The nanobody covers a mixed surface on a cell wall hydrolase from Caulobacteraceae (the sequence may represent just one domain). On one side, a loop and a bit of helix sit near aromatic residues on strands; on the other, a second loop offers both side chains and backbone. All structures and binding outcomes here come from computation, and none from experiment.

Target sequence: MDDASLLALCAFQEAAGEPDDGVAAIARVVLNRMARRYASDGAIAGTVLAPDQFSWTAFEMVGGRYRRVCHTPAEVAVRADGLLSKAQNFTSQWARVQRIIREVRAGAYVGPEYDRLTDQVVLYLNPRLSQATWANPARHVCDIGRHSFYRA

Starting nanobody: QVQLQESGGGLVQAGGSLRLSCAASGRTFSRTAMGWFRQAPGKEREFVAAVTASGGDTYYADSVKGRFTISRDNAKNTVFLQMNSLKPEDTAVYYCAGIAMVGGVLHLDMPQYWGKGTQVTVSS

The two are predicted to dock like this:
Amino acid sequence: MDDASLLALCAFQEAAGEPDDGVAAIARVVLNRMARRYASDGAIAGTVLAPDQFSWTAFEMVGGRYRRVCHTPAEVAVRADGLLSKAQNFTSQWARVQRIIREVRAGAYVGPEYDRLTDQVVLYLNPRLSQATWANPARHVCDIGRHSFYRA
Amino acid sequence: QVQLQESGGGLVQAGGSLRLSCAASGRTFSRTAMGWFRQAPGKEREFVAAVTASGGDTYYADSVKGRFTISRDNAKNTVFLQMNSLKPEDTAVYYCAGIAMVGGVLHLDMPQYWGKGTQVTVSS
């Protein structure tokens, strides 16, 4: 899978239901992690597919329970390829995500909420569905859609 | 397969205390964040408290902060919920659960596995 497709897949899985600024923000977090070597080897694949960084890589609903379905890098890679094929079937949403990712990678994306992000932002969560010890007021940068964004 | 069994529920007067226990079977207990959820009649199941696999960090819903304390004993494969200053609003079935932690984020919306629940009833 090429880098542009993998970054777009990550944003699709994390934020397809979010505003455009929210989709762009996920991509920005991945790029910031790469630049800062935060849970990253400096490559898109080594950031998006890093162990235990994005739940869509290893977890899914199975029989009414949220379960880990991938335990090895090889299984994660196969899962990512399958999810890409499924995402491409949502023609309009996939094209929207690809456009946003292309603009973010080019440094051309602009948005009123997105523009509040800094190069230090490497963390986010949905505070209604999740918690983290790093999600405190001192690290908070902005909210976009249903996500809250944080510096390390 | 992990199996969870809650105990310690019952009927208690408002202002009273209860201690819930959750015994786990299976060797993944010590590697899994654990928590408690509750469901009152006619309401959605809601988060109460969680503790990381190491026991080092704890999390609480705003409605129970200062009154409830979660802890775990990895040697005994047990997680506990000490509930003090109980209110009628705390009446619910309490469920022990294994919770996914990914990227340092505790994912509360889809727990990995559940116990069968224990009834807590707080009378006014």

Residues are numbered sequentially along each chain, without an antibody numbering scheme. The binder's CDR3 spans both sides, from target Asp52, Phe59 and Tyr66 to the Leu129–Trp134 loop, which CDR2 also touches. Each round makes one change to the binder and compares it with the working design, the best so far.

## Round 1: position 59

The change p.Tyr59His replaces a CDR2 tyrosine that rests against target Gln131, Ala132 and Thr133. It is predicted to destabilize the complex. The variant has no reliable pose, but the smaller, more polar ring may cover this loop less well.

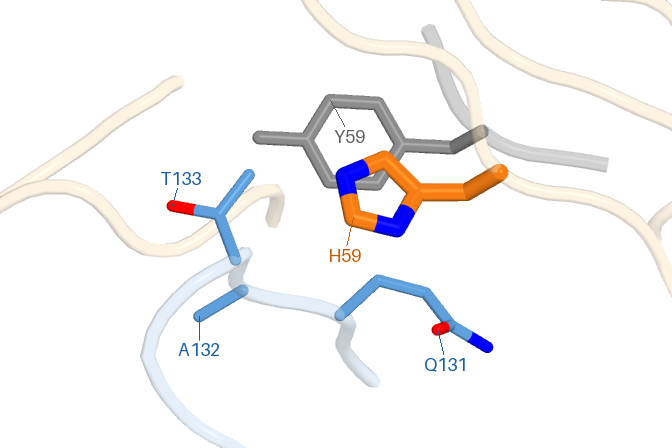
The p.Tyr59His change beside target Gln131, Ala132 and Thr133, with the old side chain gray, the new one orange and target residues blue. Dashes in these pictures mark polar contacts in a single prediction; the text follows the consensus of the predictions, so the two can differ.

## Round 2: position 111

In CDR3, Pro111 only grazes target Tyr66. With p.Pro111Asp, the modelled interface deteriorates. The binder cannot be placed with confidence; one possibility is that a carboxylate is poorly suited to this spot beside an aromatic ring.

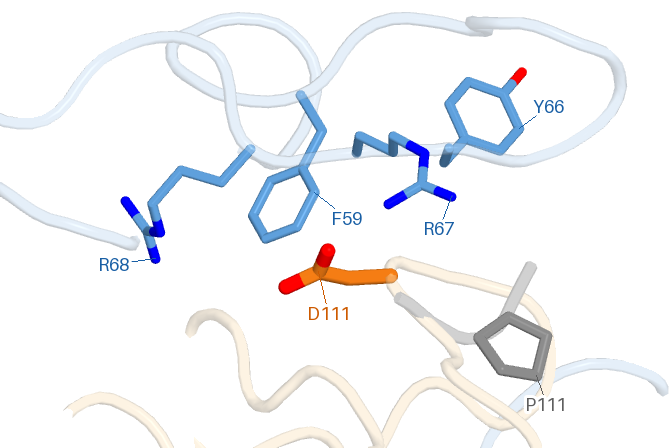
The p.Pro111Asp change with target Phe59, Tyr66, Arg67 and Arg68.

## Round 3: position 107

Next, p.His107Gln alters a CDR3 residue in faint contact with target Ser55, Leu129 and Ser130. The variant is predicted to bind worse. Its pose is uncertain, and the histidine's sparse contacts do not explain the loss.

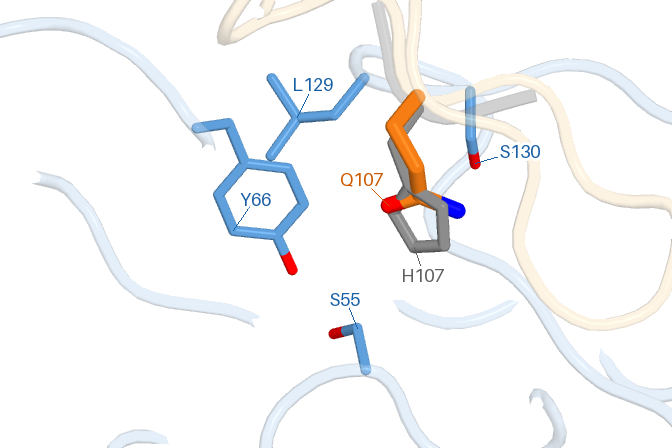
The p.His107Gln change among target Ser55, Tyr66, Leu129 and Ser130.

## Round 4: position 110

Met110 of CDR3 lies against target Met61 and Tyr66. The change p.Met110Ile is predicted to destabilize the complex severely. No dependable pose emerges. Both residues are hydrophobic, so shape probably matters: methionine is long and flexible, whereas isoleucine branches close to the backbone.

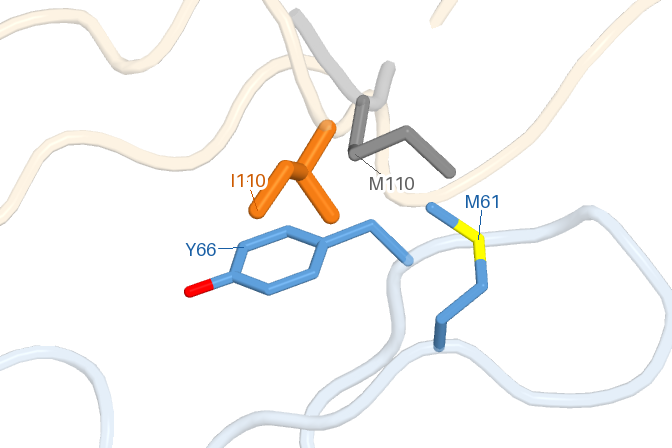
The p.Met110Ile change next to target Met61 and Tyr66.

## Round 5: position 104

The change p.Gly104Tyr puts a ring on a CDR3 glycine that brushes target Gln131, Ala132 and Trp134. The modelled interface deteriorates. With no trustworthy pose, the cause is a guess: the ring may lack room, or the loop may need backbone angles that favor glycine.

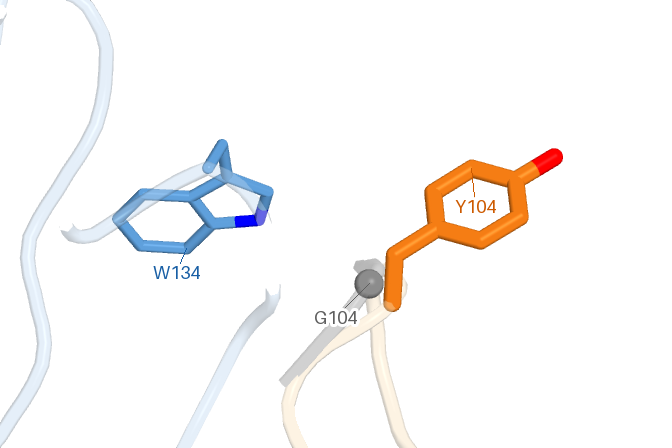
The p.Gly104Tyr change near target Trp134.

## Round 6: position 103

Gly103 in CDR3 makes a backbone-to-backbone hydrogen bond with target Asp52. After p.Gly103Lys, predicted binding is about the same, and the working design stays as it is. The lysine loses that bond and leans on target Gln53, while binder Met101 and Pro111 gain hydrogen bonds to target Arg68 and Tyr66, respectively. Gains and losses may cancel.

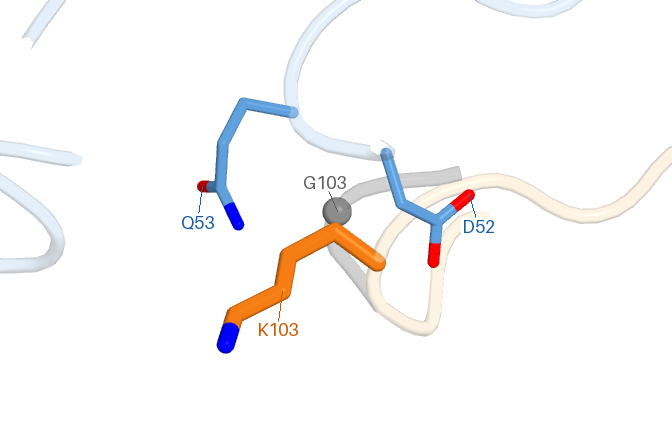
The p.Gly103Lys change with target Asp52 and Gln53.

## Round 7: position 106

The change p.Leu106Tyr affects a CDR3 residue whose backbone hydrogen-bonds to that of target Gln131. This variant is predicted to bind worse. Its placement is unresolved, though a bulky ring could make the close approach of the two backbones harder.

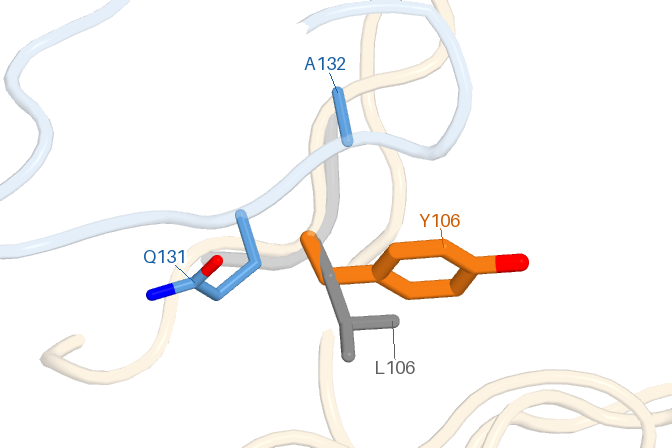
The p.Leu106Tyr change beside target Gln131 and Ala132.

## Round 8: position 59

With p.Tyr59Asn, a small amide replaces the CDR2 ring lying on target Gln131, Ala132 and Thr133. The modelled interface deteriorates sharply. There is no credible pose, but a larger loss than with histidine suggests that ring surface matters here.

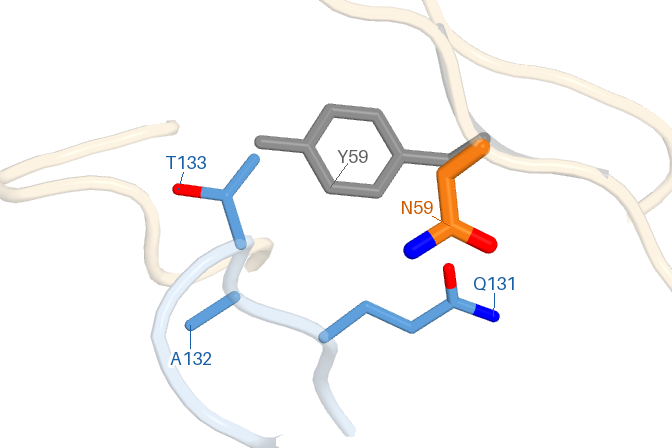
The p.Tyr59Asn change, laid onto the earlier design's pose, with target Gln131, Ala132 and Thr133.

## Round 9: position 107

His107, lightly touching target Ser55, Leu129 and Ser130, now undergoes p.His107Arg. The change is predicted to stabilize the complex and enters the working design. Arginine hydrogen-bonds to target Ser55, and binder Asp109 gains a backbone bond with target Leu129. Binder Val102 loses its packing with target Asp52 and Phe59, as does binder Leu108 with target Gln131. Arginine's long reach and multiple donors probably supply what neither histidine nor glutamine can.

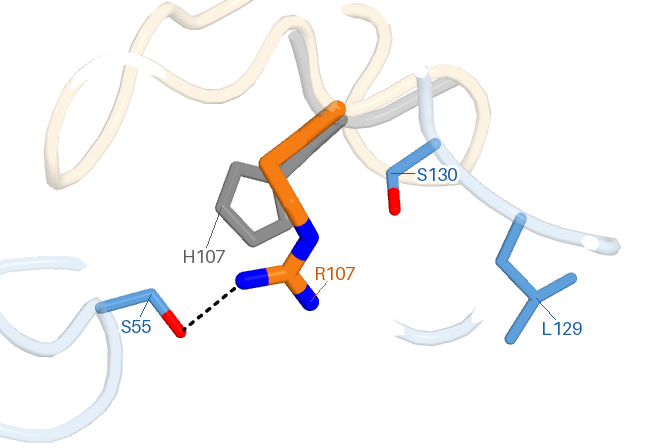
The p.His107Arg change among target Ser55, Leu129 and Ser130.

## Round 10: position 108

Leu108 of CDR3 pairs its backbone with target Leu129 and nestles against that residue and Ser130. Predicted binding is essentially unchanged by p.Leu108Ile, which is not kept. Isoleucine preserves these contacts and adds target Gln131, to which binder Tyr60 also gains a backbone hydrogen bond. Either aliphatic shape seems to fit.

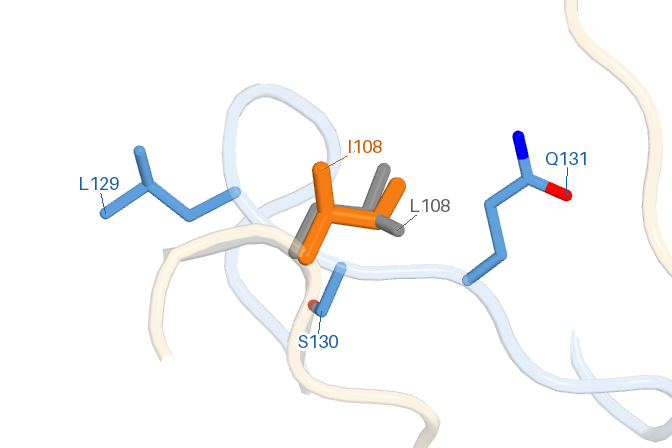
The p.Leu108Ile change against target Leu129, Ser130 and Gln131.

## Round 11: position 111

In the working design, Pro111 now shares a backbone hydrogen bond with target Tyr66. With p.Pro111Ile, the modelled interface improves, and the change is carried forward alongside Arg107. The bond persists, while binder Leu108 loses contact with target Ser130, so the contacts do not explain the gain. Isoleucine's preference for an extended backbone might help, and it avoids aspartate's charge.

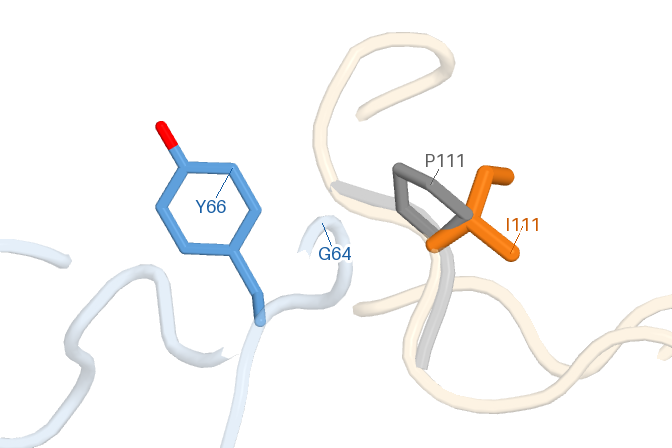
The p.Pro111Ile change near target Gly64 and Tyr66.

## Round 12: position 109

The change p.Asp109Val replaces a CDR3 residue that both packs against target Leu129 and bonds to its backbone. The variant is predicted to bind far worse and has no reliable pose. Despite the hydrophobic neighbor, aspartate may be needed to hold the loop's shape, or valine's branching may distort it.

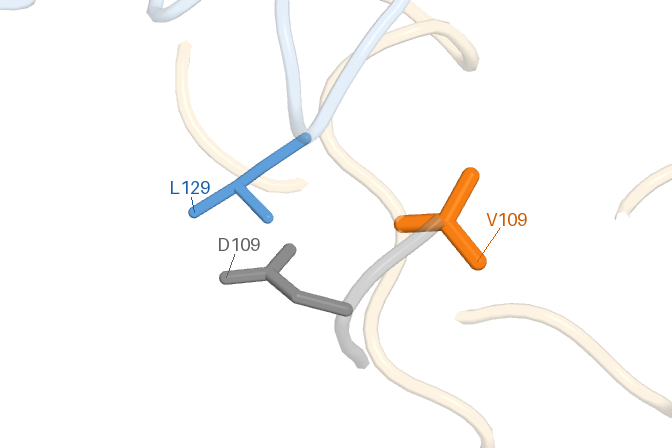
The p.Asp109Val change, laid onto the earlier design's pose, beside target Leu129.

## Round 13: position 106

Leu106, bonded through its backbone to target Gln131, is the site of p.Leu106Phe. The change is predicted to destabilize the complex greatly. That bond survives; binder Tyr59 gains a hydrogen bond to target Gln131, and binder Val105 meets target Ser130. However, binder Asp57 and Leu108 lose their packing on target Thr133 and Leu129, respectively. As with tyrosine, an aromatic ring may disturb the fit along this loop.

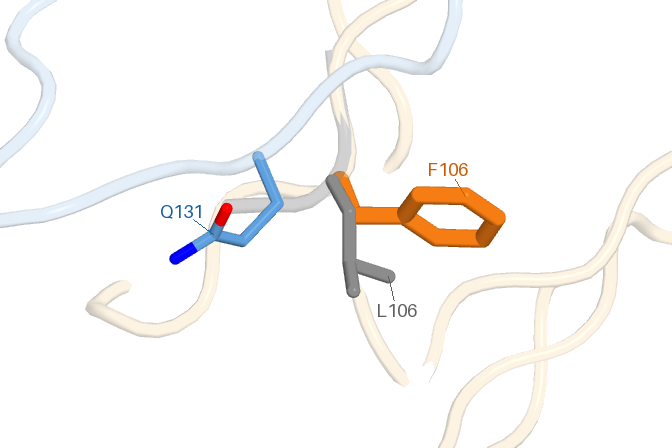
The p.Leu106Phe change next to target Gln131.

## Round 14: position 113

The change p.Tyr113Phe removes the hydroxyl from a CDR3 residue that skims target Arg65. The modelled interface holds steady, and the working design keeps tyrosine. Phenylalanine makes the same marginal contact, so the hydroxyl appears to contribute little.

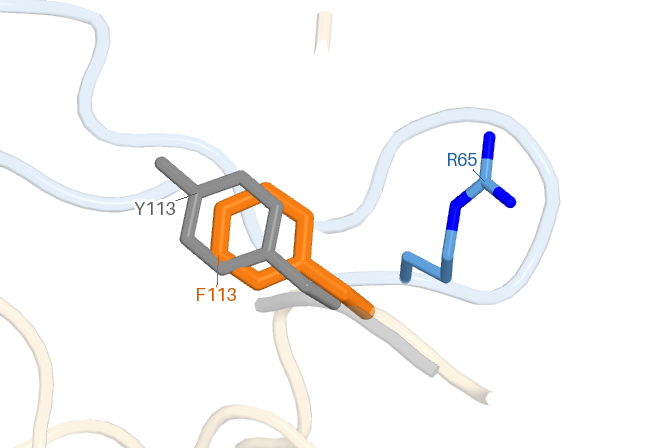
The p.Tyr113Phe change near target Arg65.

## Round 15: position 59

In p.Tyr59Ser, a short hydroxyl side chain takes over from the CDR2 ring covering target Gln131, Ala132 and Thr133. The result is predicted to bind much worse. Serine hydrogen-bonds to target Gln131, but the packing disappears, as does a bond from the backbone of binder Gly104 to target Trp134. One polar contact apparently cannot replace a broad ring, consistent with histidine and asparagine.

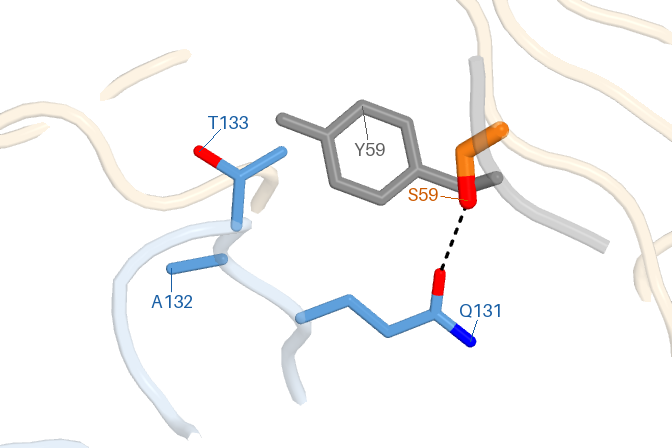
The p.Tyr59Ser change with target Gln131, Ala132 and Thr133.

## Round 16: position 105

Val105 of CDR3 sits against target Leu125 and Trp134. Under p.Val105Leu, the modelled interface deteriorates. Leucine retains both contacts and reaches target Ser130, but binder Ala100 leaves target Phe59, and binder Gly104 loses its bond to target Trp134. The longer side chain probably nudges CDR3 out of position.

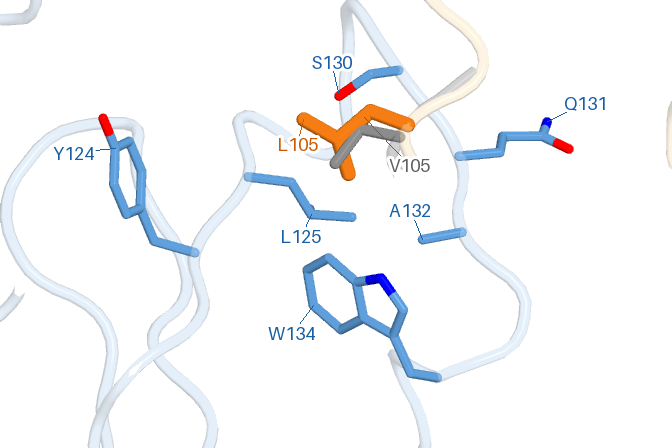
The p.Val105Leu change among target Tyr124, Leu125, Ser130, Gln131, Ala132 and Trp134.

## What the predictions favor

The best design overall is p.His107Arg + p.Pro111Ile. It is predicted to bind far better than the starting nanobody, with moderate confidence in the modelled interface.

Final nanobody: QVQLQESGGGLVQAGGSLRLSCAASGRTFSRTAMGWFRQAPGKEREFVAAVTASGGDTYYADSVKGRFTISRDNAKNTVFLQMNSLKPEDTAVYYCAGIAMVGGVLRLDMIQYWGKGTQVTVSS

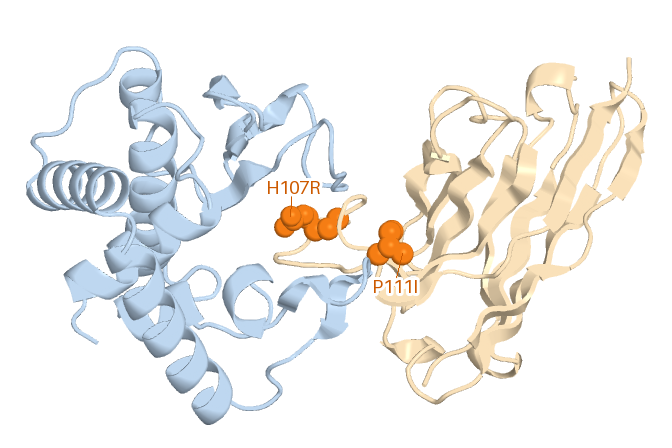
The whole final complex, with the target pale blue, the binder pale orange and the side chains that differ from the start as orange spheres.

The predictions favor a CDR3 that lays its backbone against the target. Binder Gly103 bonds to target Asp52, Gly104 to Trp134, Leu106 to Gln131, Leu108 and Asp109 to Leu129, and Ile111 to Tyr66. Binder Val102 adds packing across target Gln53, Phe54, Ser55 and Phe59.

Among the side chains tried, the models prefer tyrosine at binder position 59 to cover target Gln131–Thr133, compact valine at 105 against target Leu125 and Trp134, and flexible methionine at 110 against target Phe59 and Tyr66. They also favor glycine at 104, leucine at 106, long, hydrogen-bonding arginine at 107, aspartate at 109 and hydrophobic isoleucine at 111. Lysine at 103, isoleucine at 108 and phenylalanine at 113 are tolerated without a predicted gain.

The computed results argue against smaller polar residues at binder position 59, aromatic rings at 104 or 106, extra length at 105, glutamine at 107, branching near the backbone at 109 or 110, and aspartate at 111.